The starting design is a 94-residue helical minibinder that rests its first two helices against a strand surface and the neighbouring loops of its target, a putative bacterial pterin-4-alpha-carbinolamine dehydratase.

Target sequence: MALTDQHCAPCESGTPPLDEAAIGPFLSELNADEGATANPWTPVSGNRAIKKGYLFRDFVQAVEFVNRIRDLAEAEGHHPDLEVGYGKVVVRLATHSIGGLSENDFILAARIDALPRD

Starting binder: SDVRRQRLLRELEELAERLKALFDAVTEMDENGEFHALLFELAELVTDIYKIQGVLRSGQANEGAEEKAEAELKELREKAVDVAERIAEKIASQ

Predicted complex (target, then binder):
Amino acid sequence: MALTDQHCAPCESGTPPLDEAAIGPFLSELNADEGATANPWTPVSGNRAIKKGYLFRDFVQAVEFVNRIRDLAEAEGHHPDLEVGYGKVVVRLATHSIGGLSENDFILAARIDALPRD
Amino acid sequence: SDVRRQRLLRELEELAERLKALFDAVTEMDENGEFHALLFELAELVTDIYKIQGVLRSGQANEGAEEKAEAELKELREKAVDVAERIAEKIASQ
């Protein structure tokens, strides 16, 4: 079942974060659709988060993408950290209740990649 | 010093405007996303400039903040030249 077909589920406190062996396959699936000029999701913070930067023509288009992320995050009950600037959005995903990465982070990352980027 | 702070704010703004103009020009020509990494570097530089301006405009700006901003502006100018040169080289290699 592809990540884009899945939905976020509540992540109970006390659940261990995904380890490096579990993260690898998720990153591979997430980044499989990148072309010759790849813009991958990358692990950061010692594999406790993943991060991706998106480019837009101007600030208006960046904010519209953020609004689409807002609607998706509210529907899924899982929320990213966002940085919005001139012509860019940086998305950072982690599951704060467990201090690291969960399947939800990869599910939401895949769904964010599927959003329109006009 | 108010004079130093206003000069720094003006020079930072001028650099940001030049970088945004370059960003717009490259975006217009970048049909295939070949400039994505370079465009992202430009966007990051503009973001960094605005952060420095924010510090200088805050009520907590002092001599130390102004001295740091002076050094950061020098570094930003060097990075801007480097990115612009790499853009020009990539265009020329087509």

From helix 1, binder K20, F23 and D24 gather around target Y86, and F23 also reaches target L55. From helix 2, binder H36, L39 and F40 cover L55, while A43, E44 and T47 lie against target K88 and V46 meets Y86. All structures and effects here come from comparing computed models, with nothing measured. Each variant is compared with the parent, meaning the best design so far.

## Variant 1: positions 23 and 43

F23→M + A43→P is predicted to weaken binding. In the parent, F23 lies against target L55 and Y86, and A43 against K88. The variant has no reliable docking position, so its contacts can't be read. Proline probably disturbs helix 2, though losing the aromatic ring may also matter.

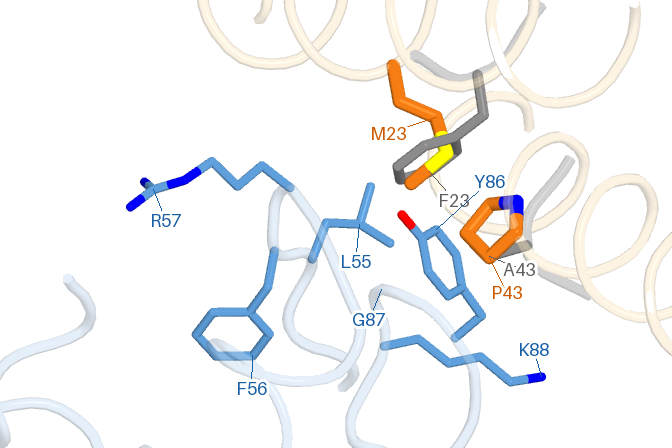
F23→M + A43→P near target L55, Y86 and K88, with old side chains gray, new ones orange and target residues blue. The close-ups each come from a single predicted structure, whose polar contacts are dashed; a bond that most other predictions lack is treated as absent in the text.

## Variant 2: positions 28, 40 and 43

Should E28→P + F40→V + A43→R be adopted, the target is expected to be held more weakly. The model can't settle on a placement. Valine is probably too short to span target G53, L55, K88 and V90 as F40 does. Arginine also brings positive charge beside K88, and proline may strain helix 1.

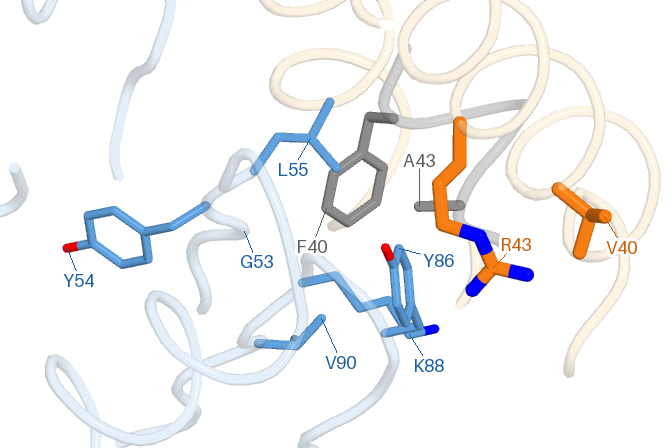
A43→R and F40→V beside target G53, L55, K88 and V90.

## Variant 3: positions 28, 36 and 44

Here's what E28→L + H36→Q + E44→N does to this binder: it lowers predicted affinity. Binder E28 has no stable contact to lose, but H36 hydrogen-bonds to target N39 and touches L55, and E44 forms a salt bridge with K88. Giving up that ring and that charge could both hurt, although the docking is too uncertain to tell.

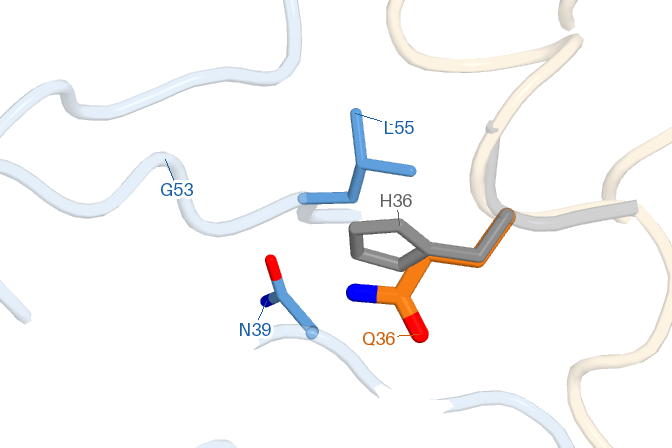
H36→Q overlaid on the parent's pose, with target N39, G53 and L55.

## Variant 4: positions 39 and 40

L39→F + F40→L weakens binding in the prediction, leaving no dependable arrangement. Both binder positions normally touch target L55, and the mutations simply swap their side chains. The composition is unchanged, which suggests that it matters where the ring sits.

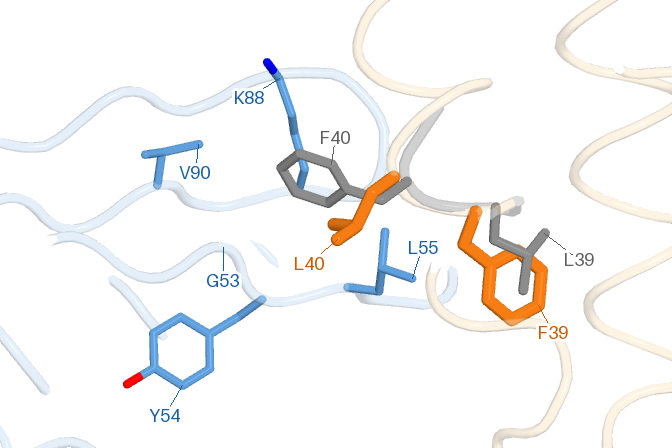
F40→L and L39→F on the parent's pose, near target L55, K88 and V90.

## Variant 5: positions 23, 28 and 40

With F23→M + E28→D + F40→D, the modelled hold on the target loosens, and the binder finds no clear seat. Two aromatic contacts go at once. Aspartate at 40 looks especially costly, since a short, charged side chain is a poor cover for target L55 and V90.

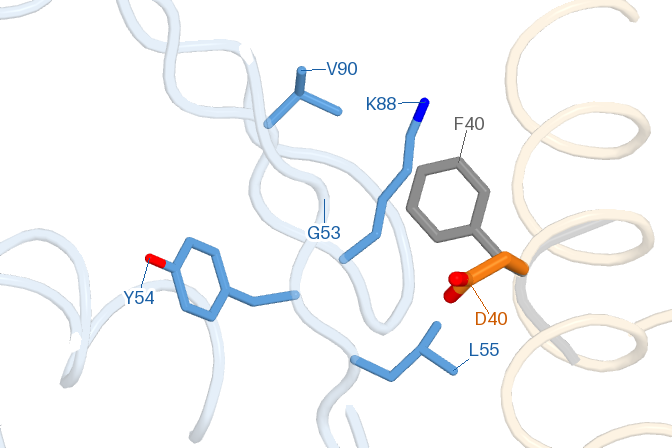
F40→D superimposed on the parent's pose, facing target G53, L55 and V90.

## Variant 6: position 43

Here's what A43→Q does on its own: it lowers predicted affinity. Alanine fits against target K88, whereas the glutamine version can't be placed with confidence. This parent apparently doesn't accommodate the longer polar side chain, but the contacts don't show why.

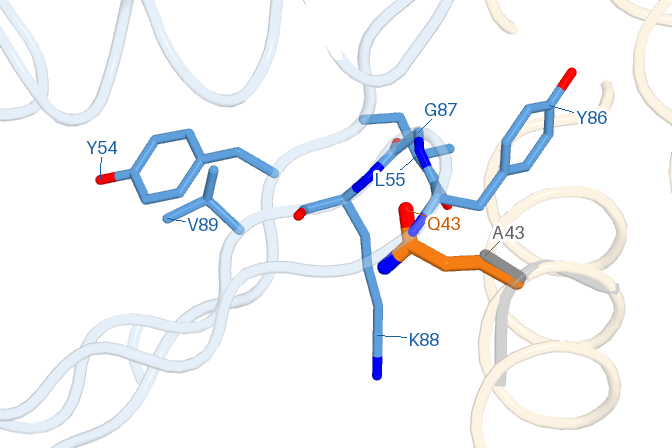
A43→Q laid over the parent's pose, among target L55, Y86, G87 and K88.

## Variant 7: positions 28, 40 and 44

E28→Q + F40→I + E44→L is expected to weaken binding. Isoleucine keeps position 40 hydrophobic but lacks a flat face for the target's strands, and leucine can't replace E44's salt bridge to target K88. With the binding mode unresolved, either loss is a plausible cause.

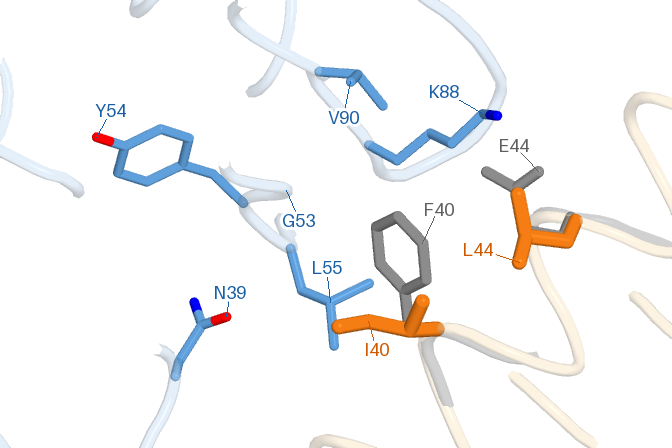
F40→I and E44→L on the parent's pose, beside target L55, K88 and V90.

## Variant 8: positions 40 and 44

Should F40→Y + E44→L go in, the predicted grip is weaker, and no convincing complex forms. Position 40 keeps a ring over target L55 and V90 but gains a hydroxyl that may lack a partner. The charge pair with K88 is removed too, so tyrosine can't be judged separately.

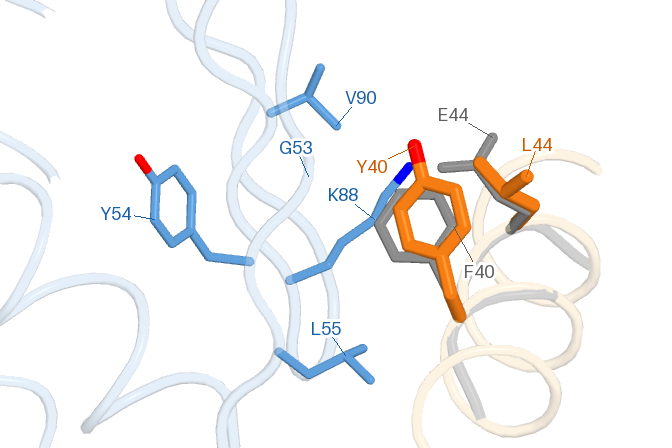
F40→Y and E44→L overlaid on the parent's pose, with target G53, L55, K88 and V90.

## Variant 9: positions 28 and 39

Here's what E28→V + L39→Y does: it reduces computed affinity and leaves the docking in doubt. Binder L39 makes a simple hydrophobic contact with target L55, which a rigid, bulkier tyrosine may not reproduce. Valine is also a poorer helix former than glutamate.

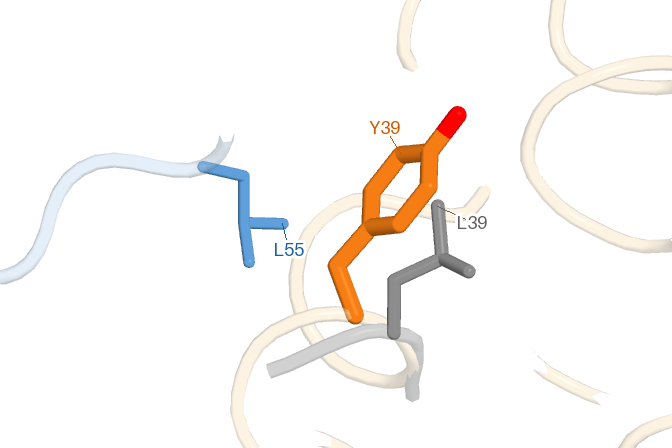
L39→Y next to target L55, shown on the parent's pose.

## Variant 10: position 43

A43→R is predicted to weaken binding. Alanine's small contact with target K88 gives way to a long cationic side chain, and the model loses any definite placement. Repulsion from the lysine is a reasonable guess, but neutral glutamine also fares worse in this parent, so charge may be only part of it.

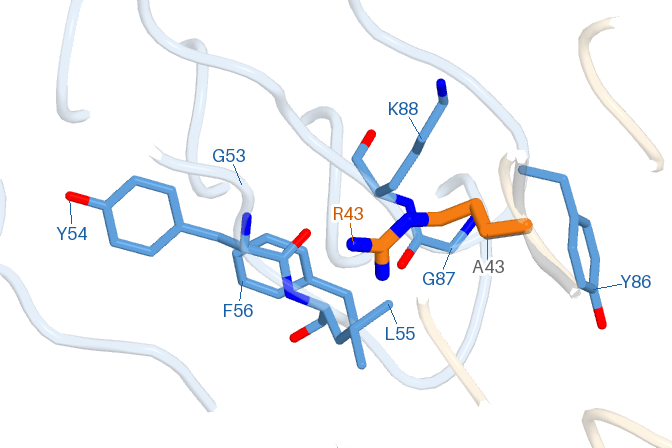
A43→R placed on the parent's pose, near target L55, F56, Y86 and K88.

## Variant 11: positions 40 and 44

If F40→Y + E44→D is adopted, the target should be held more weakly, according to the model. The pose is again uncertain. Aspartate keeps the negative charge but may fall short of target K88. Alternatively, tyrosine may be the liability both here and in variant 8.

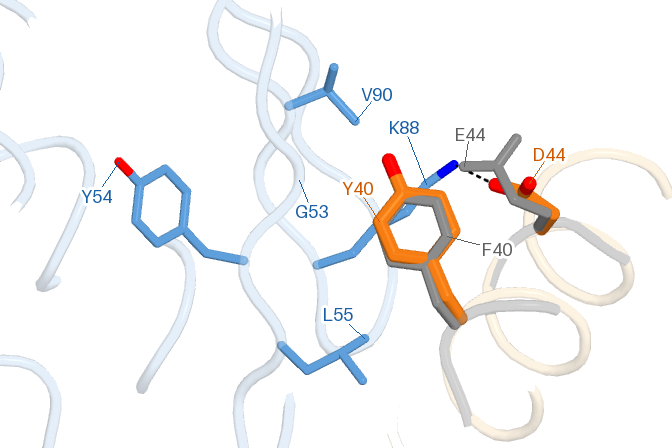
F40→Y and E44→D with target G53, L55, K88 and V90.

## Variant 12: positions 27 and 36

Here's what T27→Y + H36→F does to this binder: it raises predicted affinity by a large margin. T27 only grazes target R57, whereas Y27 lies across L55, F56 and R57 and hydrogen-bonds to the R57 backbone. F36 gives up histidine's hydrogen bond to target N39 but still presses against N39 and L55. Binder F23 also picks up target G87.

The likely benefit is broader aromatic cover around L55 plus an anchor on the adjoining loop, though neither mutation is tested alone. Both carry forward into the new parent.

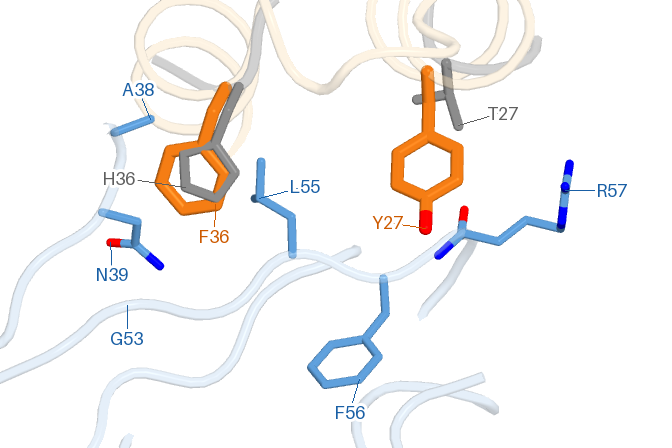
H36→F and T27→Y around target N39, L55, F56 and R57.

## Variant 13: positions 40, 43 and 67

F40→W + A43→Q + E67→K is predicted to improve binding. W40 covers the same target residues as F40 (G53, L55, K88 and V90) with a larger ring. Q43 keeps alanine's contact with K88, adds Y86 and hydrogen-bonds to the target's F56 backbone. Position 67, on binder helix 3, has no lasting contact before or after.

Helix 1 changes partners as well. Binder F23 leaves target Y86 and G87 for F56, D24 trades its Y86 hydrogen bond for a salt bridge with R57, and Y27 reaches D118. Since A43→Q alone is unfavorable in the starting design, its value probably depends on the surrounding mutations. The credit can't be divided, and all three join the parent.

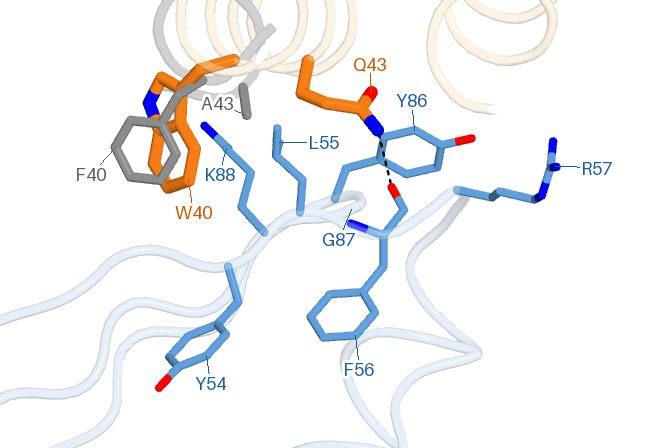
F40→W and A43→Q against target L55, F56, Y86 and K88.

## Variant 14: position 43

Should Q43→E be adopted, the target is predicted to be held far more weakly. E43 does form a salt bridge with target K88 and hydrogen bonds to the Y86 and G87 backbone, but the bond to F56 is gone. Binder Y27 also loses target D118, and binder L39 comes off L55.

Glutamine's amide can donate a hydrogen bond to a backbone carbonyl, which glutamate's carboxylate cannot. The new charge pair apparently doesn't repay that loss and the rearrangement around it, so Q43 stays.

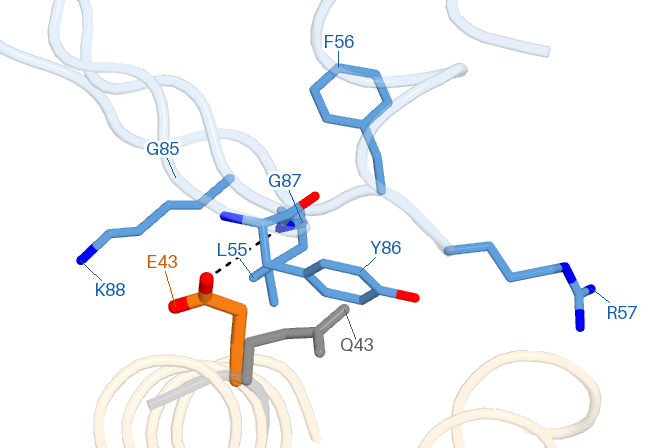
Q43→E among target L55, F56, Y86, G87 and K88.

## Variant 15: positions 20, 23 and 39

Here's what K20→R + F23→L + L39→K does: it sharply lowers predicted affinity, and no trustworthy pose remains. In the parent, K20 touches target Y86, F23 spans L55, F56 and R57, and L39 meets L55. Shrinking F23 and putting a charge against L55 both seem more disruptive than the conservative change at 20.

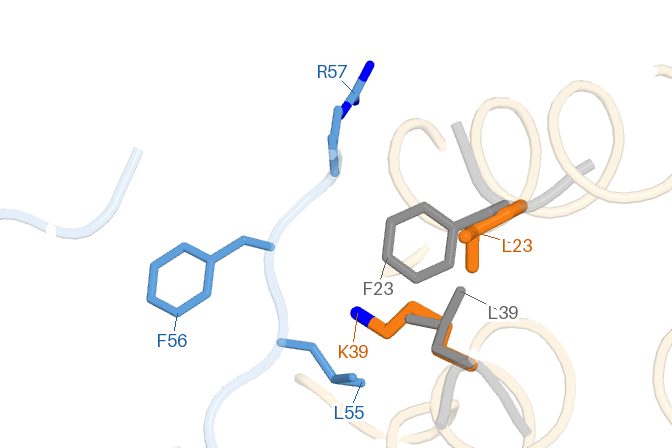
F23→L and L39→K near target L55, F56 and R57.

## Variant 16: position 47

T47→G improves predicted binding. In this parent, threonine only brushes target Y86 and K88, and glycine keeps just a faint contact with Y86. Binder Q43 gains a hydrogen bond to the target's R57 backbone, while K20 loses Y86 and Y27 no longer rests on D118.

Glycine usually destabilizes a helix, but removing the branched side chain may let helix 2 settle better against the target. The mutation is kept.

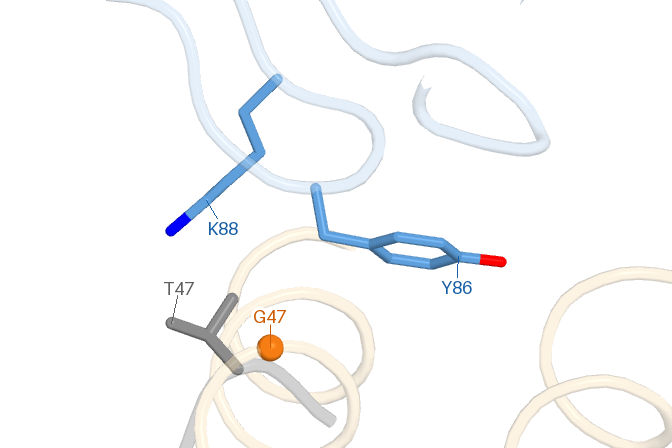
T47→G beside target Y86 and K88.

## What this target wants

The best design is variant 16, carrying T27→Y + H36→F + F40→W + A43→Q + T47→G + E67→K. Its interface is confidently modelled, and its predicted binding is far better than the starting design's.

Final binder: SDVRRQRLLRELEELAERLKALFDAVYEMDENGEFFALLWELQELVGDIYKIQGVLRSGQANEGAEKKAEAELKELREKAVDVAERIAEKIASQ

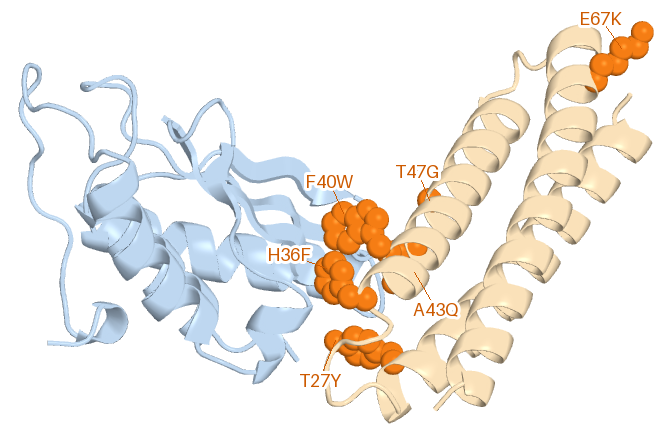
The final complex, with the target pale blue, the binder pale orange and side chains that differ from the start as orange spheres.

The predictions favor hydrophobic cover over target L55, supplied by binder F36, L39 and a broad aromatic at 40 that also spans G53, K88 and V90. On the target's F56–R57 loop, they favor aromatics at binder 23 and 27, with the acidic D24 and E28 pairing with R57. Once those rings are in place, a neutral amide at 43 suits the loop's backbone. Binder E44 provides the counter-charge for target K88, V46 and Y50 lean on target Y86, and position 47 does better with glycine than with threonine.

The clearest thing to avoid is charge at 43, where arginine and glutamate are each unfavorable as single mutations. The predictions also lean against helix prolines, smaller side chains at 23 or 40, bulk or charge at 39, and replacing E44, though those lessons come only from combined mutations.